The target was arsenate reductase from Gammaproteobacteria, and the binder an antibody Fv, numbered sequentially along each chain.

Target sequence: MLRLHGIRNCDTVRRARRWLEARGLDYDFHDFRTEGLAAETLADWLERAGCTALVNRRSATWRGLAPEARRRIEAGDCLEVLLAHPTLLRRPVVEHPGGLLVGFDPATWQAVLE

Starting design: VH: EVQLQESGPSLVKPSQTLSLTCSVTGDSVTSDAWSWIRKFPGNKLEYMGYINGDGMKIYHPSLKSRISITRDTSKNQYYLQLNSVTTEDTATYYCASRGGSVWGAGTTVTVSS VL: DIVLTQSPATLSVTPGDSVSLSCRASQSIGSLLHWYQQKSHESPRLLIKYANKLQSGIPSRFSGSGSGTDFTLSINSVETEDFGMYFCQQVYNVTYTFGGGTKLEIK

This is the structural model for those sequences.
């Protein structure tokens, strides 16, 4: 079973969900804007993927961060910053039997999920 | 230095809406996640919920039907609304940063006829 | 809800004693637990984040340990300003909860 984490109204997340549905792949969707994102979930993802893979440095949220928060992320200490600013998270995040996918890339998703 | 200050009524009648304001100084209300916590008579603490820098809101499930946390970035404030209060909502209400490093002084609200 | 059980409910000590306060979680929460102090007529004060990370401005006589379900706050050589309530808080899931507290009082 695939578990897709993101924000329901995010364009990239919608494209990712359509991609899965078009291929008949079953998944559970977790909307962390409305349901929240637990520290234990983020800590697990950070252990598996690291700060660099999970933080979207091209986001408006990144550009608005205080220098201290950016320094924490650069030092690999990003749990508290992500909890305060979930929109820093690259979306979607997909948990699948073989591991974790971060961000929607059709070529990668085809290779891993099909 | 970040400081938080609660304001609002000290007495609210049953079935009314409790409305509280937290004024944030020394930081922007959008720069962190901010919470409401209450302490009942008998020293029990309850985490009510928070609003994060992105405006996303998390509420304790037992309060979800009657709680609202909002903010006003132009006033640098965030708010608690708790609908349909009963005497069991009598408590000291605190605003605090989500991580717990900064707390307001607290405001005591009595729900009584 | 994750229930946190603190013991003892009250601990009476003489200044200079070393003490340990217990917090037990109803399920494993890793190290996702904070400790607070609250003195009479004051707001809570964060002492320890994530089981063992002492916060800036907190005296080094305070320390935290534990993981999983069992956590301990230790105070080495209690001082008169340390008397008051101590609370643990889990931050494991989105529904944060506090323990019932331990009152540290002078003997």
């Amino acid at each position: 079973m695939l578990r897709l984490h993101g924000i329901r109204n995010c364009d990239t997340v919608r494209r990712a969900r359509r991609w899965l549905e078009a291929r008949g792949l079953d998944y559970d969707f977790h909307d962390f804007r409305t349901e929240g994102l637990a520290a234990e979930t983020l800590a697990d993802w950070l252990e598996r993927a690291g700060c660099t893979a999970l933080v979207n440095r091209r986001s408006a949220t990144w550009r608005g961060l205080a220098p201290e928060a950016r320094r924490r992320i650069e030092a690999g200490d990003c749990l508290e910053v992500l909890l305060a600013h979930p929109t820093l998270l690259r979306r979607p995040v997909v948990e699948h039997p073989g591991g974790l996918l971060v961000g929607f890339d059709p070529a990668t998703w085809q290779a891993v999920l099909e | 230095e970040v400081q938080l200050q609660e304001s609002g009524p000290s007495l609210v009648k049953p079935s009314q809406t409790l409305s509280l304001t937290c004024s944030v100084t020394g930081d922007s209300v959008t720069s962190d996640a901010w919470s409401w916590i209450r302490k009942f008579p008998g020293n029990k603490l309850e985490y009510m919920g928070y609003i994060n820098g992105d405006g996303m809101k998390i509420y304790h499930p037992s309060l979800k039907s009657r709680i609202s946390i909002t903010r006003d970035t132009s006033k640098n404030q965030y708010y608690l609304q708790l609908n349909s209060v009963t005497t069991e909502d009598t408590a000291t209400y605190y605003c605090a940063s989500r991580g717990g490093s900064v707390w307001g002084a607290g405001t005591t609200v009595t729900v009584s006829s | 809800d994750i229930v946190l059980t603190q013991s003892p409910a009250t601990l009476s000590v003489t200044p200079g004693d070393s003490v340990s306060l217990s917090c037990r979680a109803s399920q494993s929460i890793g190290s996702l637990l904070h400790w607070y102090q609250q003195k009479s007529h004051e707001s809570p004060r964060l002492l320890i984040k994530y089981a063992n990370k002492l916060q800036s401005g907190i005296p080094s006589r305070f320390s935290g340990s534990g993981s999983g379900t069992d956590f301990t706050l230790s105070i080495n050589s209690v001082e008169t300003e340390d008397f008051g309530m101590y609370f643990c808080q889990q931050v494991y899931n989105v529904t944060y909860t506090f323990g019932g507290g331990t009152k540290l009082e002078i003997k």

The site was largely helical, taking in target residues Arg33 to Ala43 and Leu79 to Thr87. VH sat mainly against Ala84 through Thr87, VL lay over Gly36 through Glu40, and both reached Glu80. Every structure and outcome here reflects a computer's prediction of the interface, with nothing measured in a lab.

The first variant put tyrosine in place of VL Asn93, a CDR-L3 residue that only grazed target Ala38. It ranked far below the starting design. No reliable pose emerged, and so faint an original contact did little to explain why.

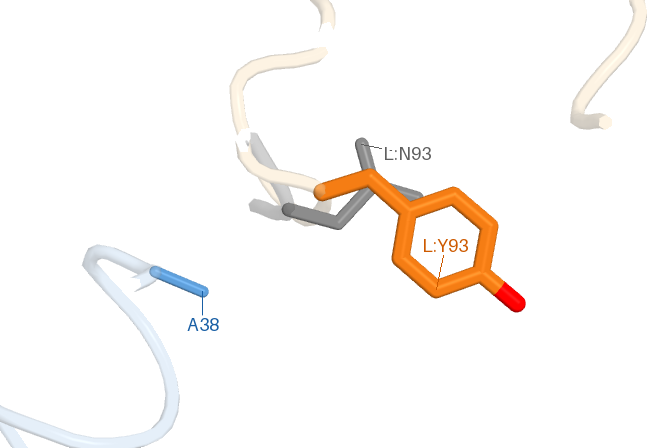
Tyrosine in place of VL Asn93 near target Ala38, with the old side chain gray, the new one orange and the target blue. Dashes in these pictures mark polar contacts in a single prediction; a bond that most other predictions lack is treated as absent in the text.

Next came arginine in place of VH Gly53 in CDR-H2, whose backbone hydrogen-bonded to the backbone of target Ala84. Predicted binding was much weaker. The complex had no dependable pose, perhaps because so close an approach left little room for a side chain.

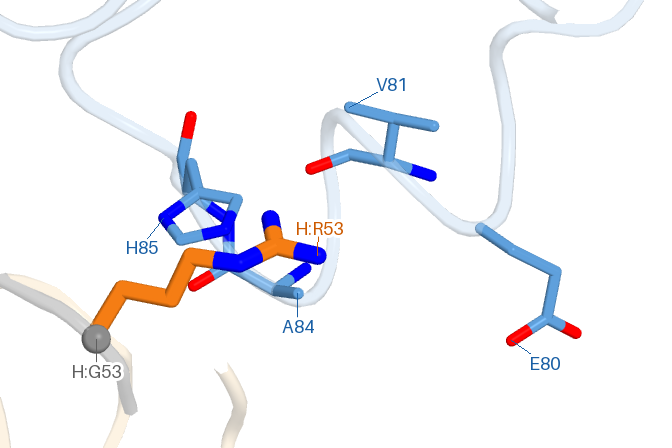
Arginine in place of VH Gly53, laid onto the earlier pose, with target Glu80, Val81, Ala84 and His85.

In CDR-L1, phenylalanine went in place of VL Leu32, which rested against target Ala39 and Glu40. This ranked higher and became the working design. The ring kept both contacts and also reached Ala43, probably covering more of the small, nonpolar alanine side chains on that helix.

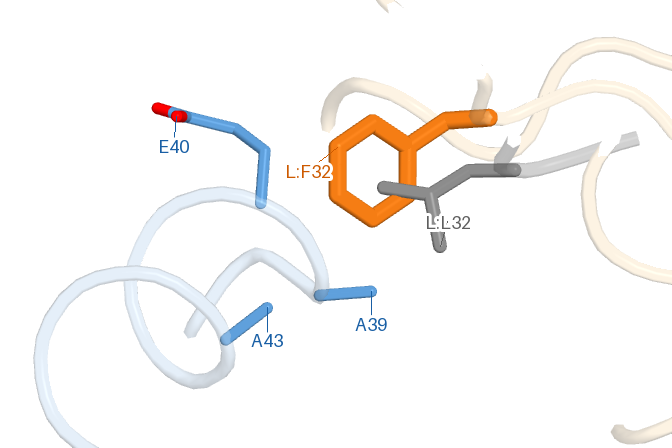
Phenylalanine in place of VL Leu32, with target Ala39, Glu40 and Ala43.

One variant combined glycine in place of VL Tyr50 (CDR-L2) with glutamine in place of VL Tyr92 (CDR-L3). Tyr50 had lain against target Leu79 and Glu80, hydrogen-bonding to the latter, while Tyr92 touched Glu40. The pair ranked much lower. It gave no trustworthy pose, and although losing Tyr50's contacts was a plausible cause, the mutations could not be separated.

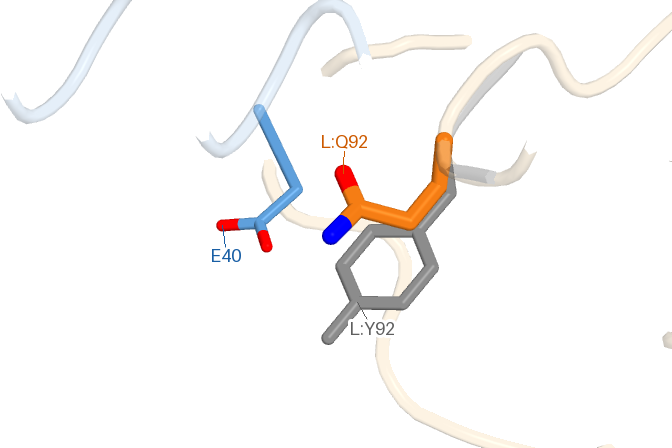
Glutamine in place of VL Tyr92, laid onto the earlier pose, with target Glu40.

Threonine in place of VH Gly53 revisited the backbone contact with target Ala84. Predicted binding weakened. Threonine kept that bond and added hydrogen bonds to Ala84 and His85, and VH Ala33 settled against Ala84, but VH Asp54 lost its packing on His85. The added side chain may have gained its contacts at its neighbor's expense.

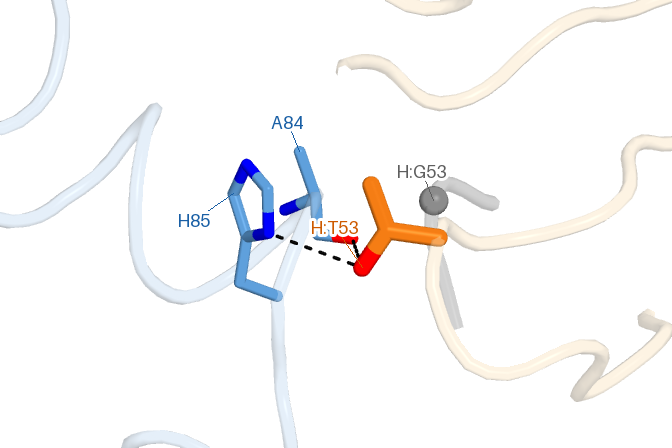
Threonine in place of VH Gly53, with target Ala84 and His85.

Glutamate was then tried in place of VH Asp54, a CDR-H2 residue that lay against target His85 and Thr87 and hydrogen-bonded to both the side chain and backbone of Thr87. The ranking fell sharply. Glutamate touched and hydrogen-bonded to both residues but missed the Thr87 backbone, suggesting that one extra carbon put the carboxylate out of register.

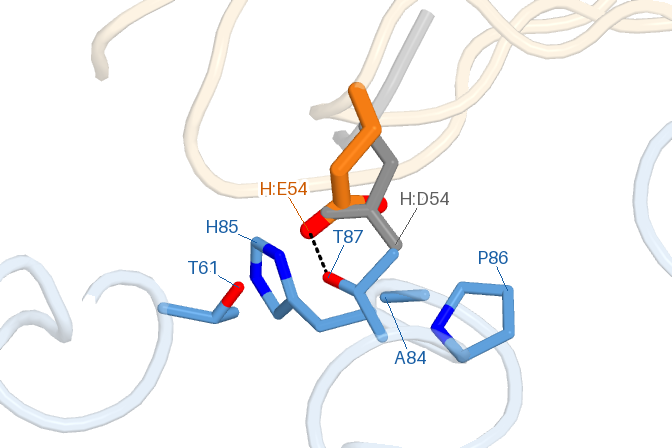
Glutamate in place of VH Asp54, with target Thr61 and Ala84 through Thr87.

Leucine in place of VH Asp54 set a nonpolar group where the aspartate had met target His85 and Thr87. It ranked far below the working design. Its pose was uncertain, but a leucine side chain cannot hydrogen-bond, which likely mattered here.

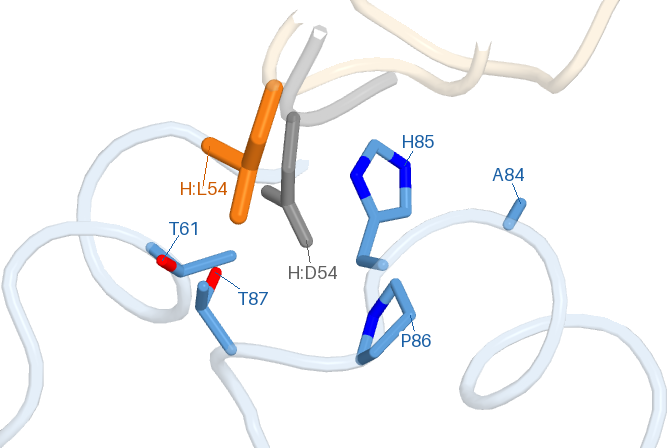
Leucine in place of VH Asp54, laid onto the earlier pose, with target Thr61 and Ala84 through Thr87.

That mutation was also paired with leucine in place of VL Phe32, the ring covering target Ala39, Glu40 and Ala43. Predicted binding was again far weaker. No clear pose formed, in keeping with each mutation having been unfavorable when compared alone.

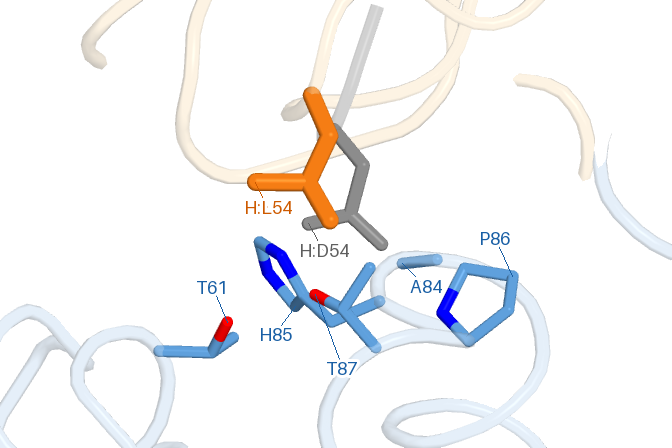
Leucine in place of VH Asp54 in the double variant, laid onto the earlier pose, with target Thr61 and Ala84 through Thr87.

Serine in place of VH Thr30, a CDR-H1 residue just brushing target His85, came with isoleucine in place of VL Tyr50, the partner of Leu79 and Glu80. Together they ranked much lower. The model found no convincing pose. Isoleucine lacks tyrosine's ring and hydroxyl, making it the likelier cause, though neither mutation was tested alone.

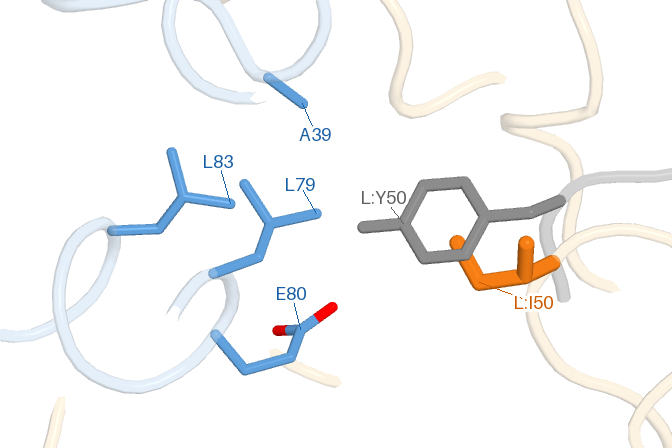
Isoleucine in place of VL Tyr50, with target Ala39, Leu79, Glu80 and Leu83.

Another variant had valine in place of VH Ala33, in CDR-H1 and scarcely in contact with target Ala84, plus threonine in place of VH Asp54, the partner of His85 and Thr87. A large drop in rank followed. The pose was unresolved. Threonine may have been too short to reproduce aspartate's bonds, or valine may have crowded the interface.

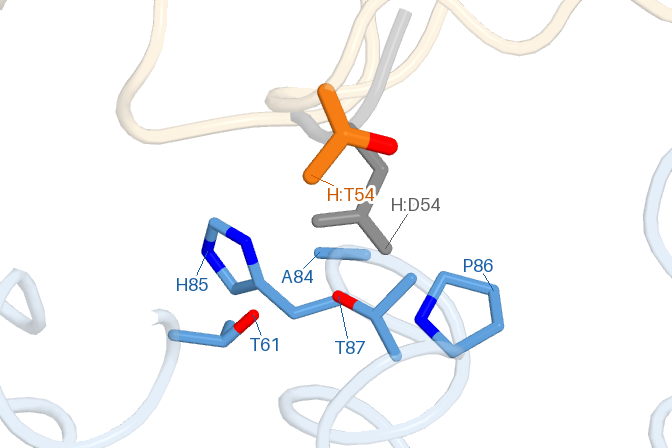
Threonine in place of VH Asp54, laid onto the earlier pose, with target Thr61 and Ala84 through Thr87.

In the framework, alanine in place of VL Lys49 removed a salt bridge to target Glu80. The ranking was essentially unchanged, and the working design kept its lysine. Alanine made no lasting target contact, so the bridge apparently contributed little, as is common for charge pairs near solvent.

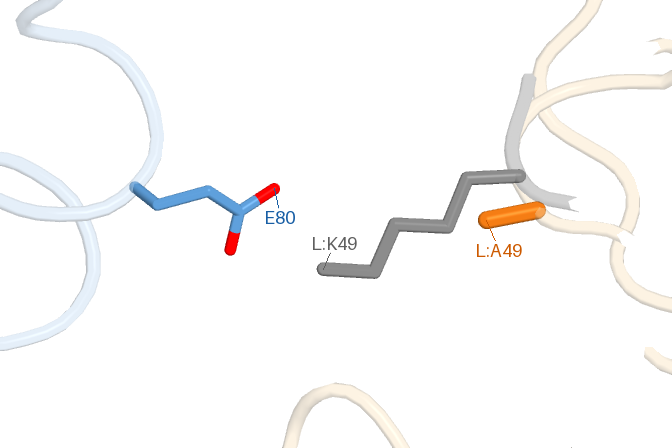
Alanine in place of VL Lys49, with target Glu80.

Leucine in place of VL Phe32 was then combined with phenylalanine in place of VL Tyr50, altering the contacts with target Ala39, Glu40 and Ala43 and with Leu79 and Glu80, respectively. Predicted binding weakened greatly. Leu32 touched only Glu40, while Phe50 kept its packing but had no hydroxyl to offer Glu80. Both losses probably counted, outweighing contacts gained by VH Ala33, VL Lys49 and the backbone of VL Tyr92.

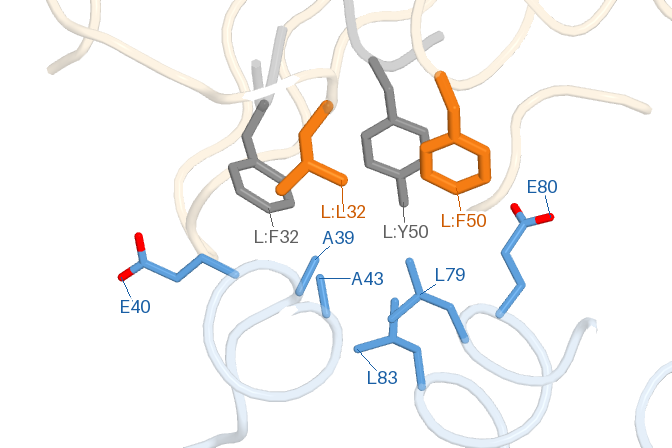
Leucine in place of VL Phe32 and phenylalanine in place of VL Tyr50, with target Ala39, Glu40, Ala43, Leu79, Glu80 and Leu83.

Glutamine went in place of VH Gly53, at the backbone bond to target Ala84. This variant ranked far lower. Like arginine, it yielded no credible pose, consistent with a tight spot where long side chains cost more than a short one.

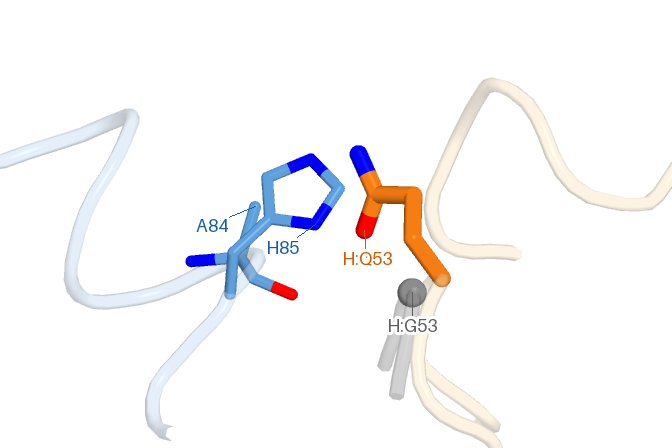
Glutamine in place of VH Gly53, with target Ala84 and His85.

Alanine in place of VL Tyr92 took away a ring at a position that leaned on target Glu40. Predicted binding was stronger, and this became the working design. Ala92 still touched Glu40, and its backbone hydrogen-bonded to the backbones of both Ala39 and Glu40. The smaller side chain presumably let CDR-L3 seat more closely against the helix.

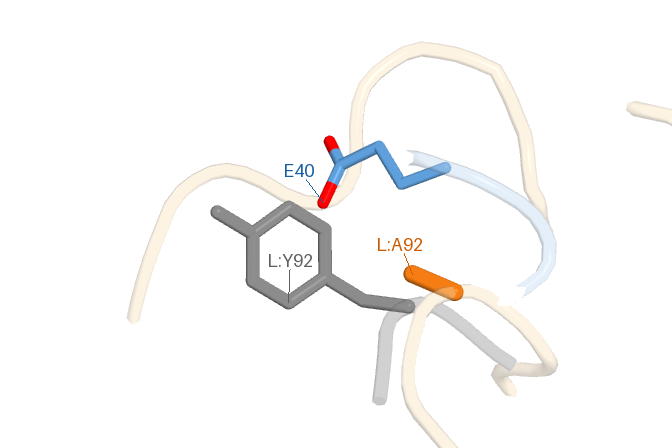
Alanine in place of VL Tyr92, with target Glu40.

Arginine in place of VH Asp54, beside target His85 and Thr87, was joined by leucine in place of VL Ala92, whose backbone held Ala39 and Glu40. The result ranked well below the working design, by a wide margin. No firm pose was found. Reversed charge at one position and added bulk at both could each have been responsible.

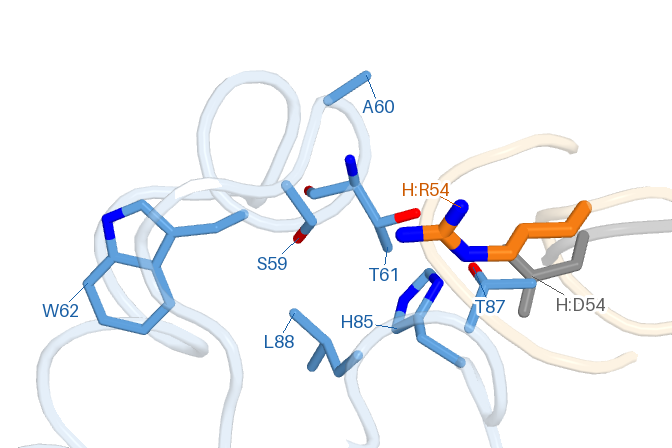
Arginine in place of VH Asp54, laid onto the earlier pose, with target Ser59 through Trp62, His85, Thr87 and Leu88.

Glutamate in place of VH Asp54 was tested again, now alongside VL Ala92, with the aspartate still bonded to target Thr87 and resting on His85. It ranked lower, though less severely than before. Glutamate contacted His85, Pro86 and Thr87 and formed a hydrogen bond to Thr87, but again missed its backbone, supporting the idea that length mattered.

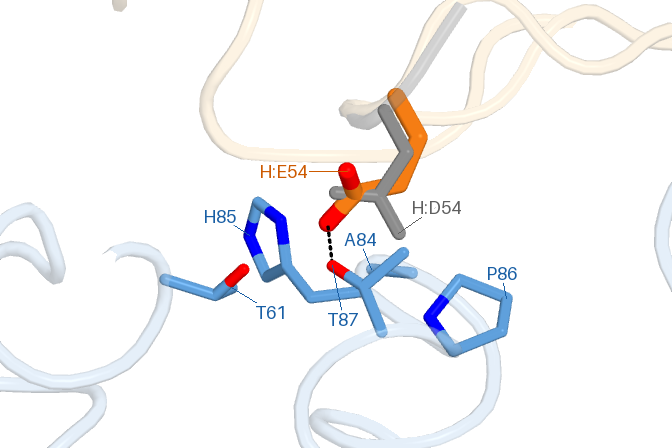
Glutamate in place of VH Asp54 in the Ala92 background, with target Thr61 and Ala84 through Thr87.

Asparagine in place of VH Ser31 (CDR-H1) arrived with threonine in place of VH Gly99 (CDR-H3). Ser31 had made a backbone hydrogen bond with target His85, and Gly99 had no consistent contact. The variant ranked higher and was carried forward as the working design. Asn31 preserved the bond, while Thr99 now pressed against Glu80. That added contact may explain the gain, but neither mutation was isolated.

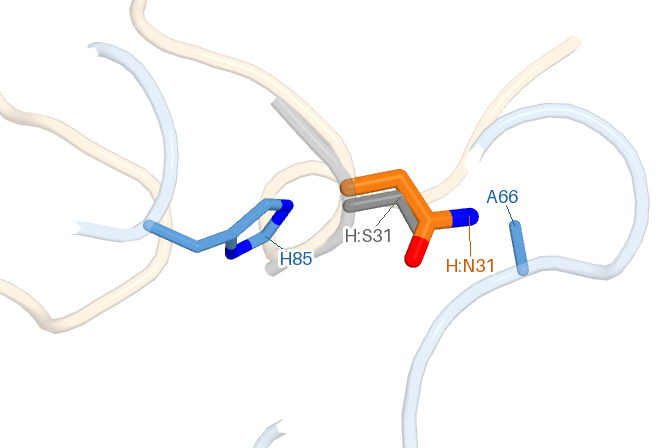
Asparagine in place of VH Ser31, with target Ala66 and His85.

Asparagine in place of VH Asp54 kept the shape but removed the charge of the group facing target His85 and Thr87. Predicted binding was weaker. All the contacts survived, so they did not explain the decline. A charged carboxylate may simply have accepted stronger hydrogen bonds than an amide.

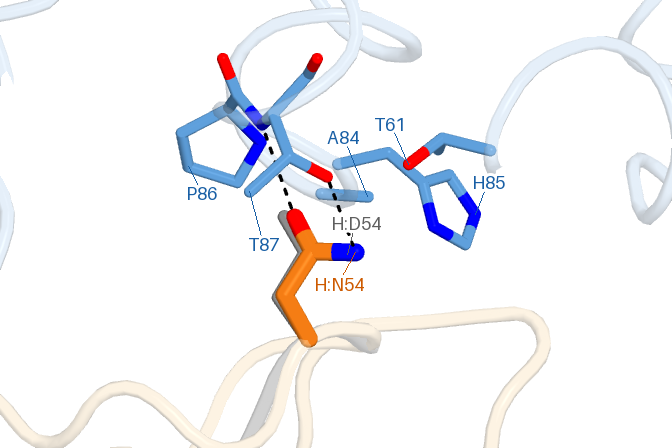
Asparagine in place of VH Asp54, with target Thr61 and Ala84 through Thr87.

The best design overall carried VL Phe32 and Ala92 with VH Asn31 and Thr99. It ranked far above the start, and its interface was predicted with confidence.

Final design: VH: EVQLQESGPSLVKPSQTLSLTCSVTGDSVTNDAWSWIRKFPGNKLEYMGYINGDGMKIYHPSLKSRISITRDTSKNQYYLQLNSVTTEDTATYYCASRTGSVWGAGTTVTVSS VL: DIVLTQSPATLSVTPGDSVSLSCRASQSIGSFLHWYQQKSHESPRLLIKYANKLQSGIPSRFSGSGSGTDFTLSINSVETEDFGMYFCQQVANVTYTFGGGTKLEIK

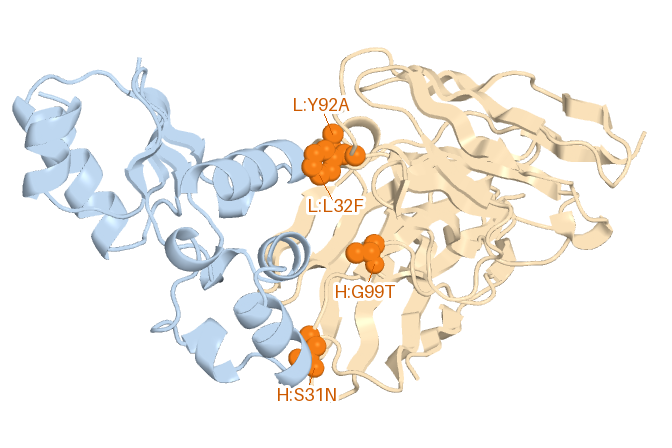
The whole final complex, with the target pale blue, the binder pale orange and the side chains that differ from the start as orange spheres.

Against target Ala84 through Thr87, the predictions favored glycine at VH 53 for a close backbone bond and a short, negatively charged aspartate at VH 54. On the Ala39 to Ala43 helix, they favored an aromatic ring at VL 32 and a small residue at VL 92, whose backbone did the bonding. Near target Leu79 and Glu80, they favored tyrosine's ring and hydroxyl at VL 50, though that position was only changed in pairs, and the VL Lys49 salt bridge appeared dispensable. VH Asn31 and Thr99 were favored as a pair. VH Asn52, Met56, Ile58 and Arg98 and VL Val94 supplied further packing but went untested.

The changes to avoid, by these predictions, were adding a side chain at VH 53, lengthening or neutralizing VH Asp54, losing the ring at VL 32 or the tyrosine at VL 50, and putting tyrosine at VL 93.